Engineer: The target is a MaoC domain protein dehydratase from Thermotogota: MKYEEIKINQAYETDKKITANMVESFAEITGDKNPIHLDEEFASHTLFKKRIVHGMLSVSIISSILGMEFPGPGTIYMKQEVKFLKPIYIDEKITVKITVKDKIEEKFRLVLATQIIKEDGSLGIDGEALVLFKS

The starting design is an 84-residue minibinder: GKEEYEEEMEEILEEHPMGLFLLGEYLDENNPETGVDADILMDVLEEEGLDAAIEEAQEILEQLEEDEVEAAVEAVAITLSYYQ

Folding the sequences together gives this model.
Amino acid sequence: MKYEEIKINQAYETDKKITANMVESFAEITGDKNPIHLDEEFASHTLFKKRIVHGMLSVSIISSILGMEFPGPGTIYMKQEVKFLKPIYIDEKITVKITVKDKIEEKFRLVLATQIIKEDGSLGIDGEALVLFKS
Amino acid sequence: GKEEYEEEMEEILEEHPMGLFLLGEYLDENNPETGVDADILMDVLEEEGLDAAIEEAQEILEQLEEDEVEAAVEAVAITLSYYQ
Repeated sequence: MKYEEIKINQAYETDKKITANMVESFAEITGDKNPIHLDEEFASHTLFKKRIVHGMLSVSIISSILGMEFPGPGTIYMKQEVKFLKPIYIDEKITVKITVKDKIEEKFRLVLATQIIKEDGSLGIDGEALVLFKS
Repeated sequence: GKEEYEEEMEEILEEHPMGLFLLGEYLDENNPETGVDADILMDVLEEEGLDAAIEEAQEILEQLEEDEVEAAVEAVAITLSYYQ
């Protein structure tokens, strides 16, 4: 895909699922072993009611899509802003949606809306990425 | 007093939009007479924005007793402390 072919308001969507094994691996490699992510009994006594995915693990899935799928290989991640709106649950089907908000053509940059939509259709994470994509 | 707890909740919600989800879950479970849940508060956030959602939350808290508002603040704040 070439930079010139990407259009403002173009959207890319893909379904993902964050498994317990992914959560356990993320906790191990990062050191974020908060029981809200790892201990079902502990989580059951909170307002979340069950274990939740690390916010940053969910954001890392966005990073993977930018680099591997859309815009794809050659994408350089410059900035990411995020708002955490609702918990993402383990094994919940989520939709990652990337929308081209703007192009800074002289610098080969894209301003991308980056959203995670929960299984029930509601917005779990809302955010914005600035990337360099020189095809 | 109650006003201090209401102000504390407002500050939480301004800094942490997930606090609206948690407040709605708390009210549905502990103050069901309000008729408010997370879907209601999060719909206001999505349709009307953060300031409108906070205003809605404050109107609900005005209907509660001081100890009920204090308990809601504590529950939301403690739960947010787990989210990293």

How does it sit?

Analyst: The structures and outcomes here are all computed predictions, not measurements. Binder helix 2 covers two target loops. Its M18 nestles among target F48 and F84 through P87, forming a backbone hydrogen bond with F84, while its L22 covers target L47 and F48. From helix 5, binder Y82 reaches target N34, I36, F42 and T46.

Engineer: What do L22F and V76I do?

Analyst: That design ranks far worse than the start. Binder F22 keeps target L47 and F48 and adds P87, but binder Y26 loses target L47. Binder position 76 only grazes L47 either way. The larger ring may disturb how helix 2 sits.

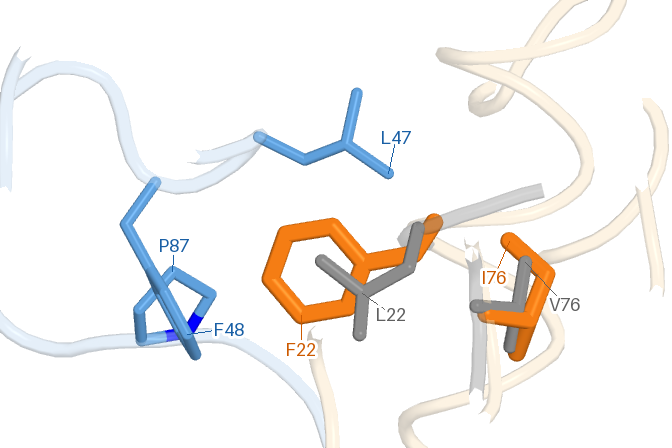
L22F and V76I near target L47, F48 and P87, with old side chains gray, new ones orange and target residues blue. The close-ups each come from a single predicted structure, whose polar contacts are dashed; a bond that most other predictions lack is treated as absent in the text.

Engineer: And L22P, Y26F and E29R?

Analyst: They score far below the start, with no reliable placement. Proline may break helix 2, and arginine reverses the charge that paired binder E29 with target K49.

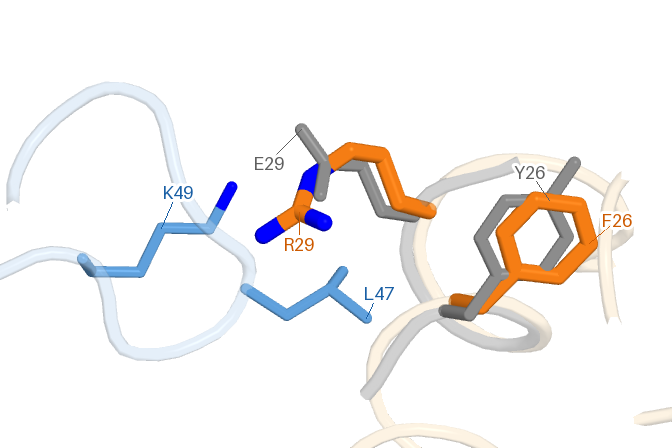
E29R and Y26F overlaid on the earlier pose, beside target L47 and K49.

Engineer: How about P17K, E29L and Y82H?

Analyst: The design ranks worse. Binder K17 approaches the likewise positive target K83, leucine gives up the salt bridge to target K49, and the smaller histidine loses target T46. Any of these could contribute.

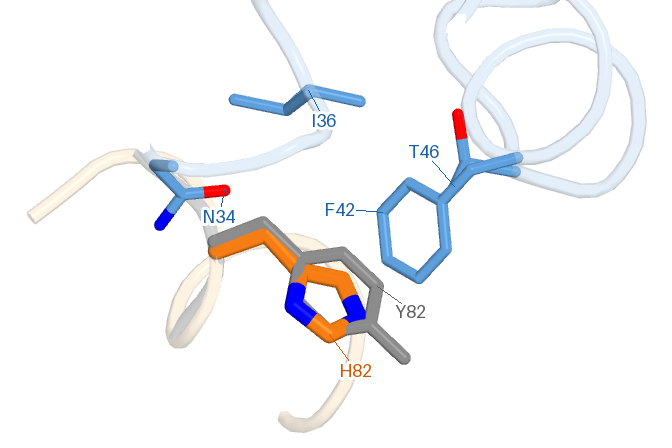
Y82H among target N34, I36, F42 and T46.

Engineer: M18E, L22D and Y26V?

Analyst: This ranks far worse, and its pose is uncertain. Two acids replace greasy side chains that covered target F48, and burying charge there is probably costly.

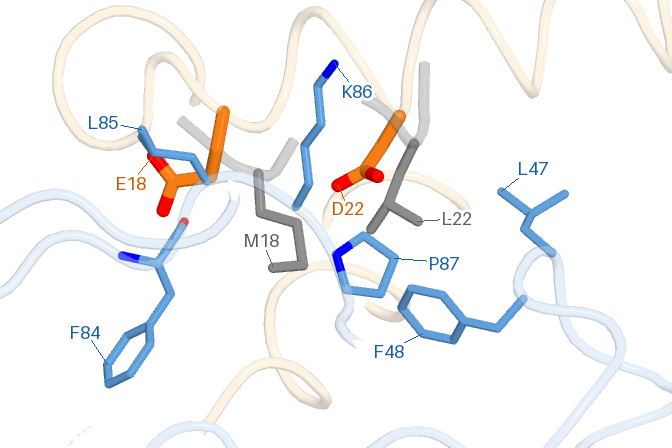
M18E and L22D near target L47, F48 and F84 through P87.

Engineer: What comes of P17A with M18F?

Analyst: It scores below the start. Binder F18 keeps methionine's partners and backbone bond, while binder A17 shifts from target L85 to F84, and binder Y83 trades target F84 for H37 and G55. These contacts offer no clear cause.

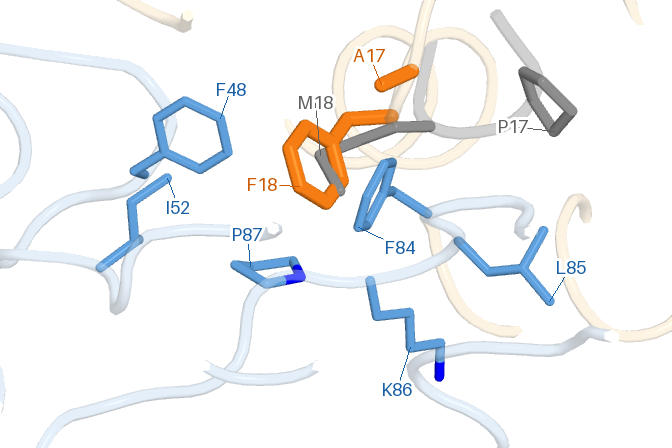
M18F and P17A near target F48, F84 and L85.

Engineer: Take F21M, L22F and M42L.

Analyst: Together they rank far worse, with no dependable pose. Binder F21 originally rests on target K86 and P87, and binder M42 on target L85 and K86. All three replacements remain hydrophobic, suggesting that shape matters too.

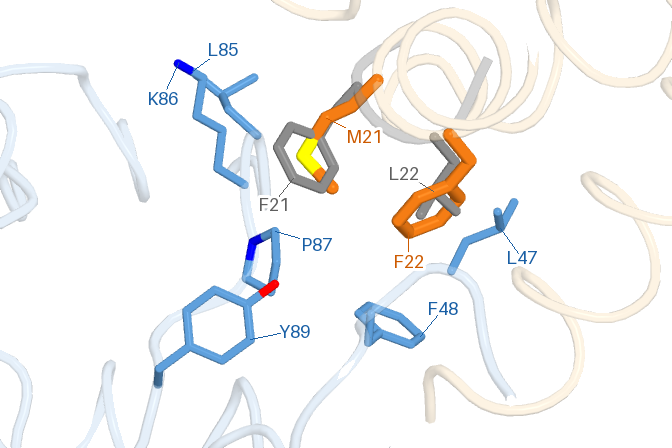
F21M and L22F beside target L47, F48, K86 and P87.

Engineer: F21Q with T79Y?

Analyst: That scores far below the start and cannot be placed with confidence. Glutamine removes the ring over target P87, while tyrosine may be too bulky where threonine met target L47 and F48.

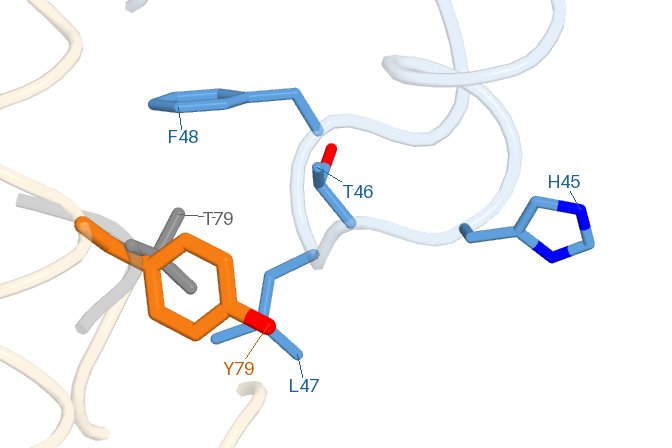
T79Y beside target H45, T46, L47 and F48.

Engineer: What about L22R, E25R and D39E?

Analyst: The design ranks far worse, its position unresolved. Binder E25 and D39 hardly reach the target to begin with, so the likelier culprit is charge replacing leucine against target L47 and F48.

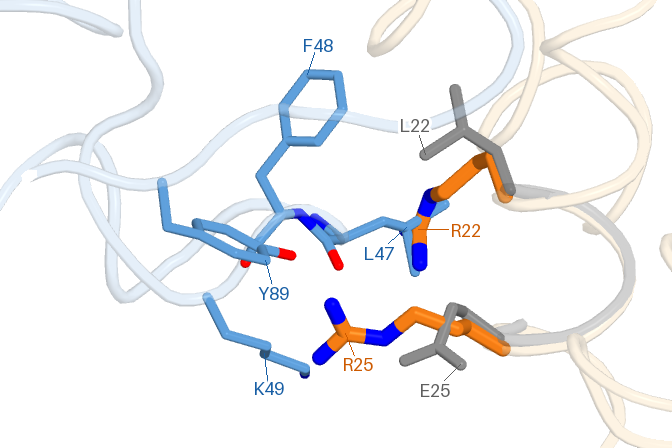
L22R and E25R overlaid on the earlier pose, near target L47, F48 and K49.

Engineer: And E25P, E29L and Y83M?

Analyst: They score below the start. The salt bridge to target K49 disappears, and binder position 83 leaves target I52 and F84 for F48. Proline may also strain helix 2.

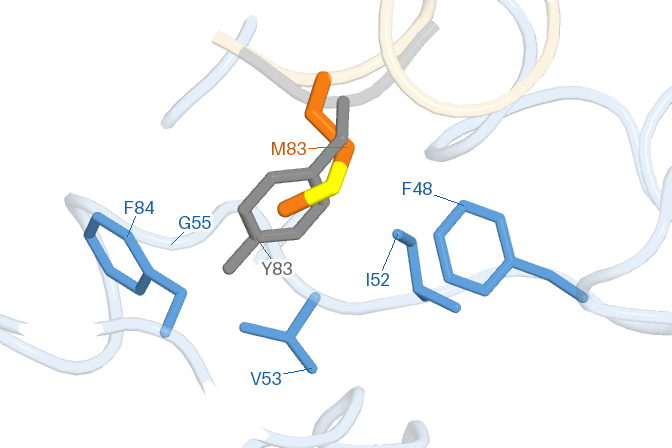
Y83M among target F48, I52 and F84.

Engineer: How do M42F and T79S fare?

Analyst: They rank about level with the start, which remains the working design. The new ring on helix 3 adds target S122, while serine hydrogen-bonds to the backbone of target L47 but loses F48. Gains and losses may cancel.

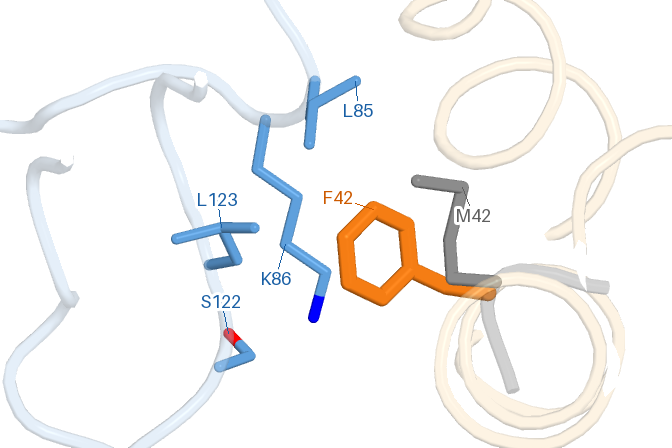
M42F near target L85, K86, S122 and L123.

Engineer: E25D with E29Q?

Analyst: The pair ranks worse. The salt bridge to target K49 moves from binder position 29 to 25, and binder D39 gains one with target K86. A bridge's location may matter, though the contacts don't settle it.

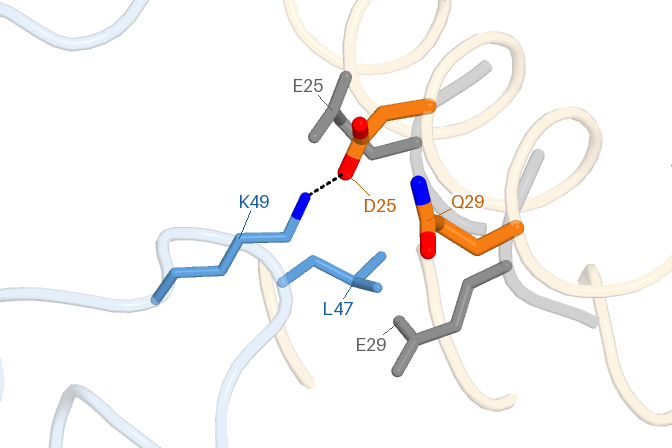
E25D and E29Q beside target L47 and K49.

Engineer: What happens with P17G and L22F?

Analyst: They score far below the working design. Glycine only brushes target L85, where proline sat snugly, and may loosen helix 2. Binder F22 retains target L47 and F48, yet all three designs containing it fare badly, always alongside other edits.

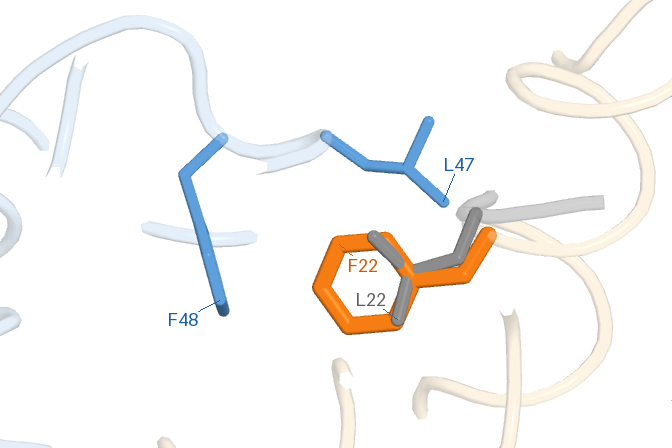
L22F against target L47 and F48.

Engineer: E25D, S81L and Y82H?

Analyst: This combination ranks far worse. Histidine again keeps the backbone bond to target N34 but loses T46, suggesting that tyrosine's reach is useful. Binder positions 25 and 81 make little or no contact before or after, so the size of the drop is unexplained.

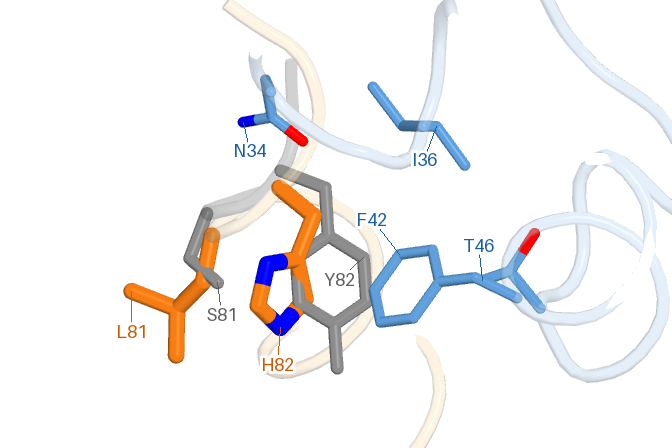
Y82H and S81L with target N34, I36, F42 and T46.

Engineer: How about T79N and Y83F?

Analyst: The design ranks better and becomes the working design. Binder N79 gives up target F48 but hydrogen-bonds to the backbone of target L47. Binder F83 keeps target I52 and F84 and adds G55, perhaps settling closer without its hydroxyl. Serine at 79 made the same bond with no net gain, but neither edit is isolated.

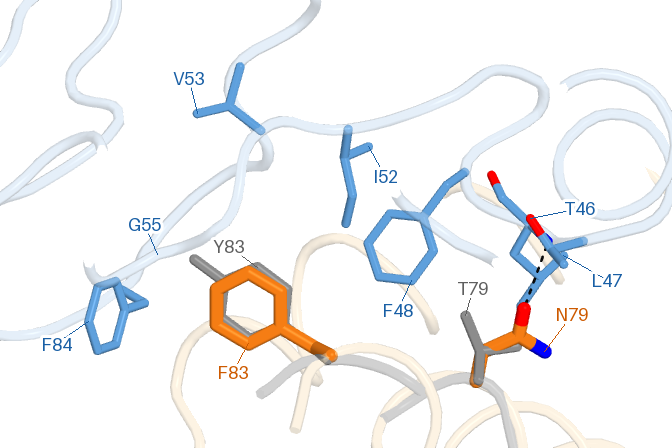
Y83F and T79N near target L47, I52, G55 and F84.

Engineer: From there, L22E, S81A and Q84N?

Analyst: They score far below the new working design, with no trustworthy pose. Binder S81 and Q84 only skimmed the target, so suspicion again falls on charge facing target L47 and F48.

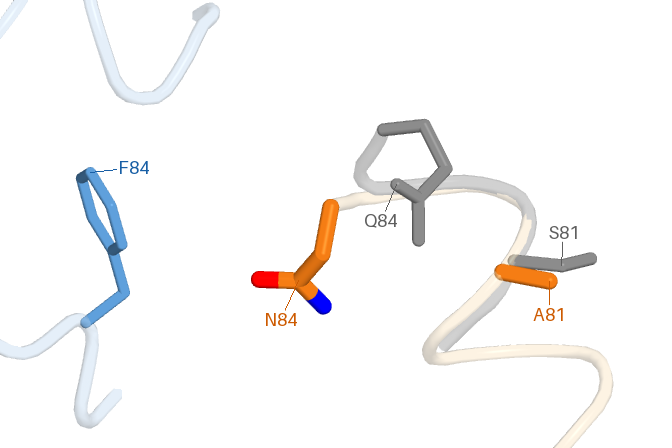
S81A and Q84N overlaid on the earlier pose, with target F84.

Engineer: And F21W, E25V and I60T?

Analyst: That scores above the working design, and all three edits carry forward. Binder F21 was by now resting only on target P87, whereas tryptophan spans F48, K86 and P87. Valine lies against target L47, which glutamate merely grazed, and binder M18 regains target F48. Fuller hydrophobic cover plausibly helps, since binder position 60 stays away from the interface.

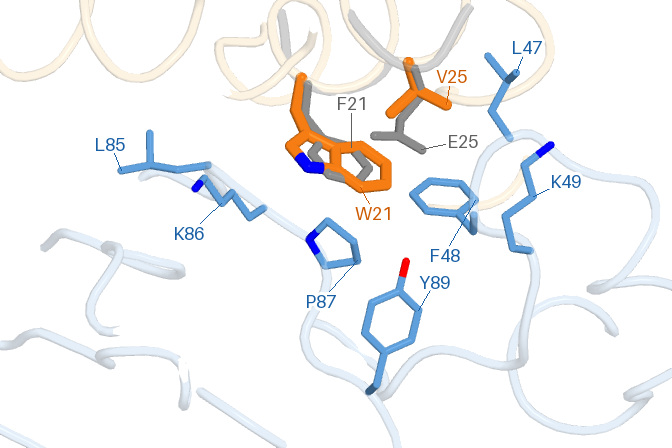
F21W and E25V near target L47, F48, K86 and P87.

Engineer: L50A with E65S?

Analyst: The ranking is essentially unchanged, and neither edit is kept. These binder positions, in helix 4 and a loop, have no lasting target contact before or after.

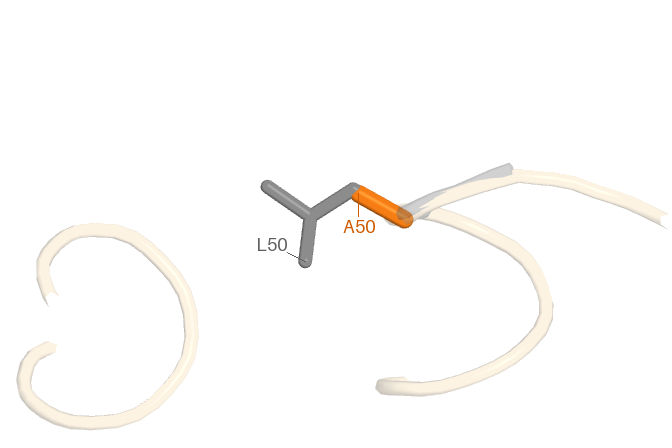
L50A, with no target residue close enough to draw.

Engineer: Which design is best overall?

Analyst: The one carrying F21W, E25V, I60T, T79N and Y83F, which ranks far better than the start and has a confidently predicted interface. Its sequence is: GKEEYEEEMEEILEEHPMGLWLLGVYLDENNPETGVDADILMDVLEEEGLDAAIEEAQETLEQLEEDEVEAAVEAVAINLSYFQ

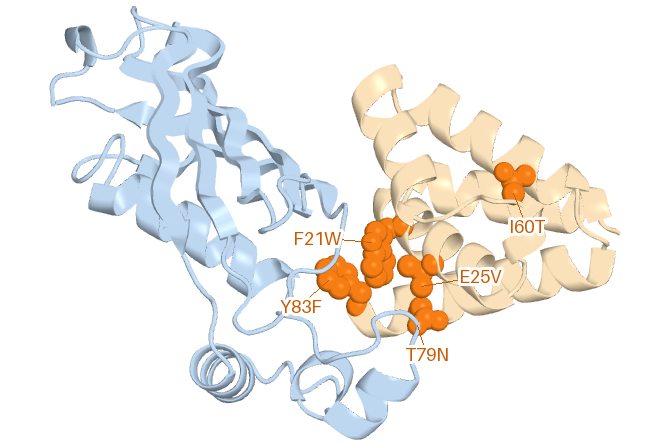
The final complex, with the target pale blue, the binder pale orange and the changed side chains as orange spheres.

Engineer: So what does this target want from a binder?

Analyst: The predictions favor well-fitted hydrophobic cover over target L47, F48 and F84 through P87. Binder M18 and L22 supply the core, with a broad aromatic at 21, a small nonpolar residue at 25, and P17, Y26 and M42 around them. On helix 5, they favor tyrosine at 82 reaching target T46, and phenylalanine at 83 against target I52, G55 and F84. Polar contacts complete the fit: binder E29 pairs with target K49, and binder M18 and N79 bond to the target's backbone.

Designs rank worse with charge at binder position 18 or 22, phenylalanine at either, proline within helix 2 at 22 or 25, histidine at 82, or replacements for P17 or E29. Those edits all came in combinations, so each warning is an inference.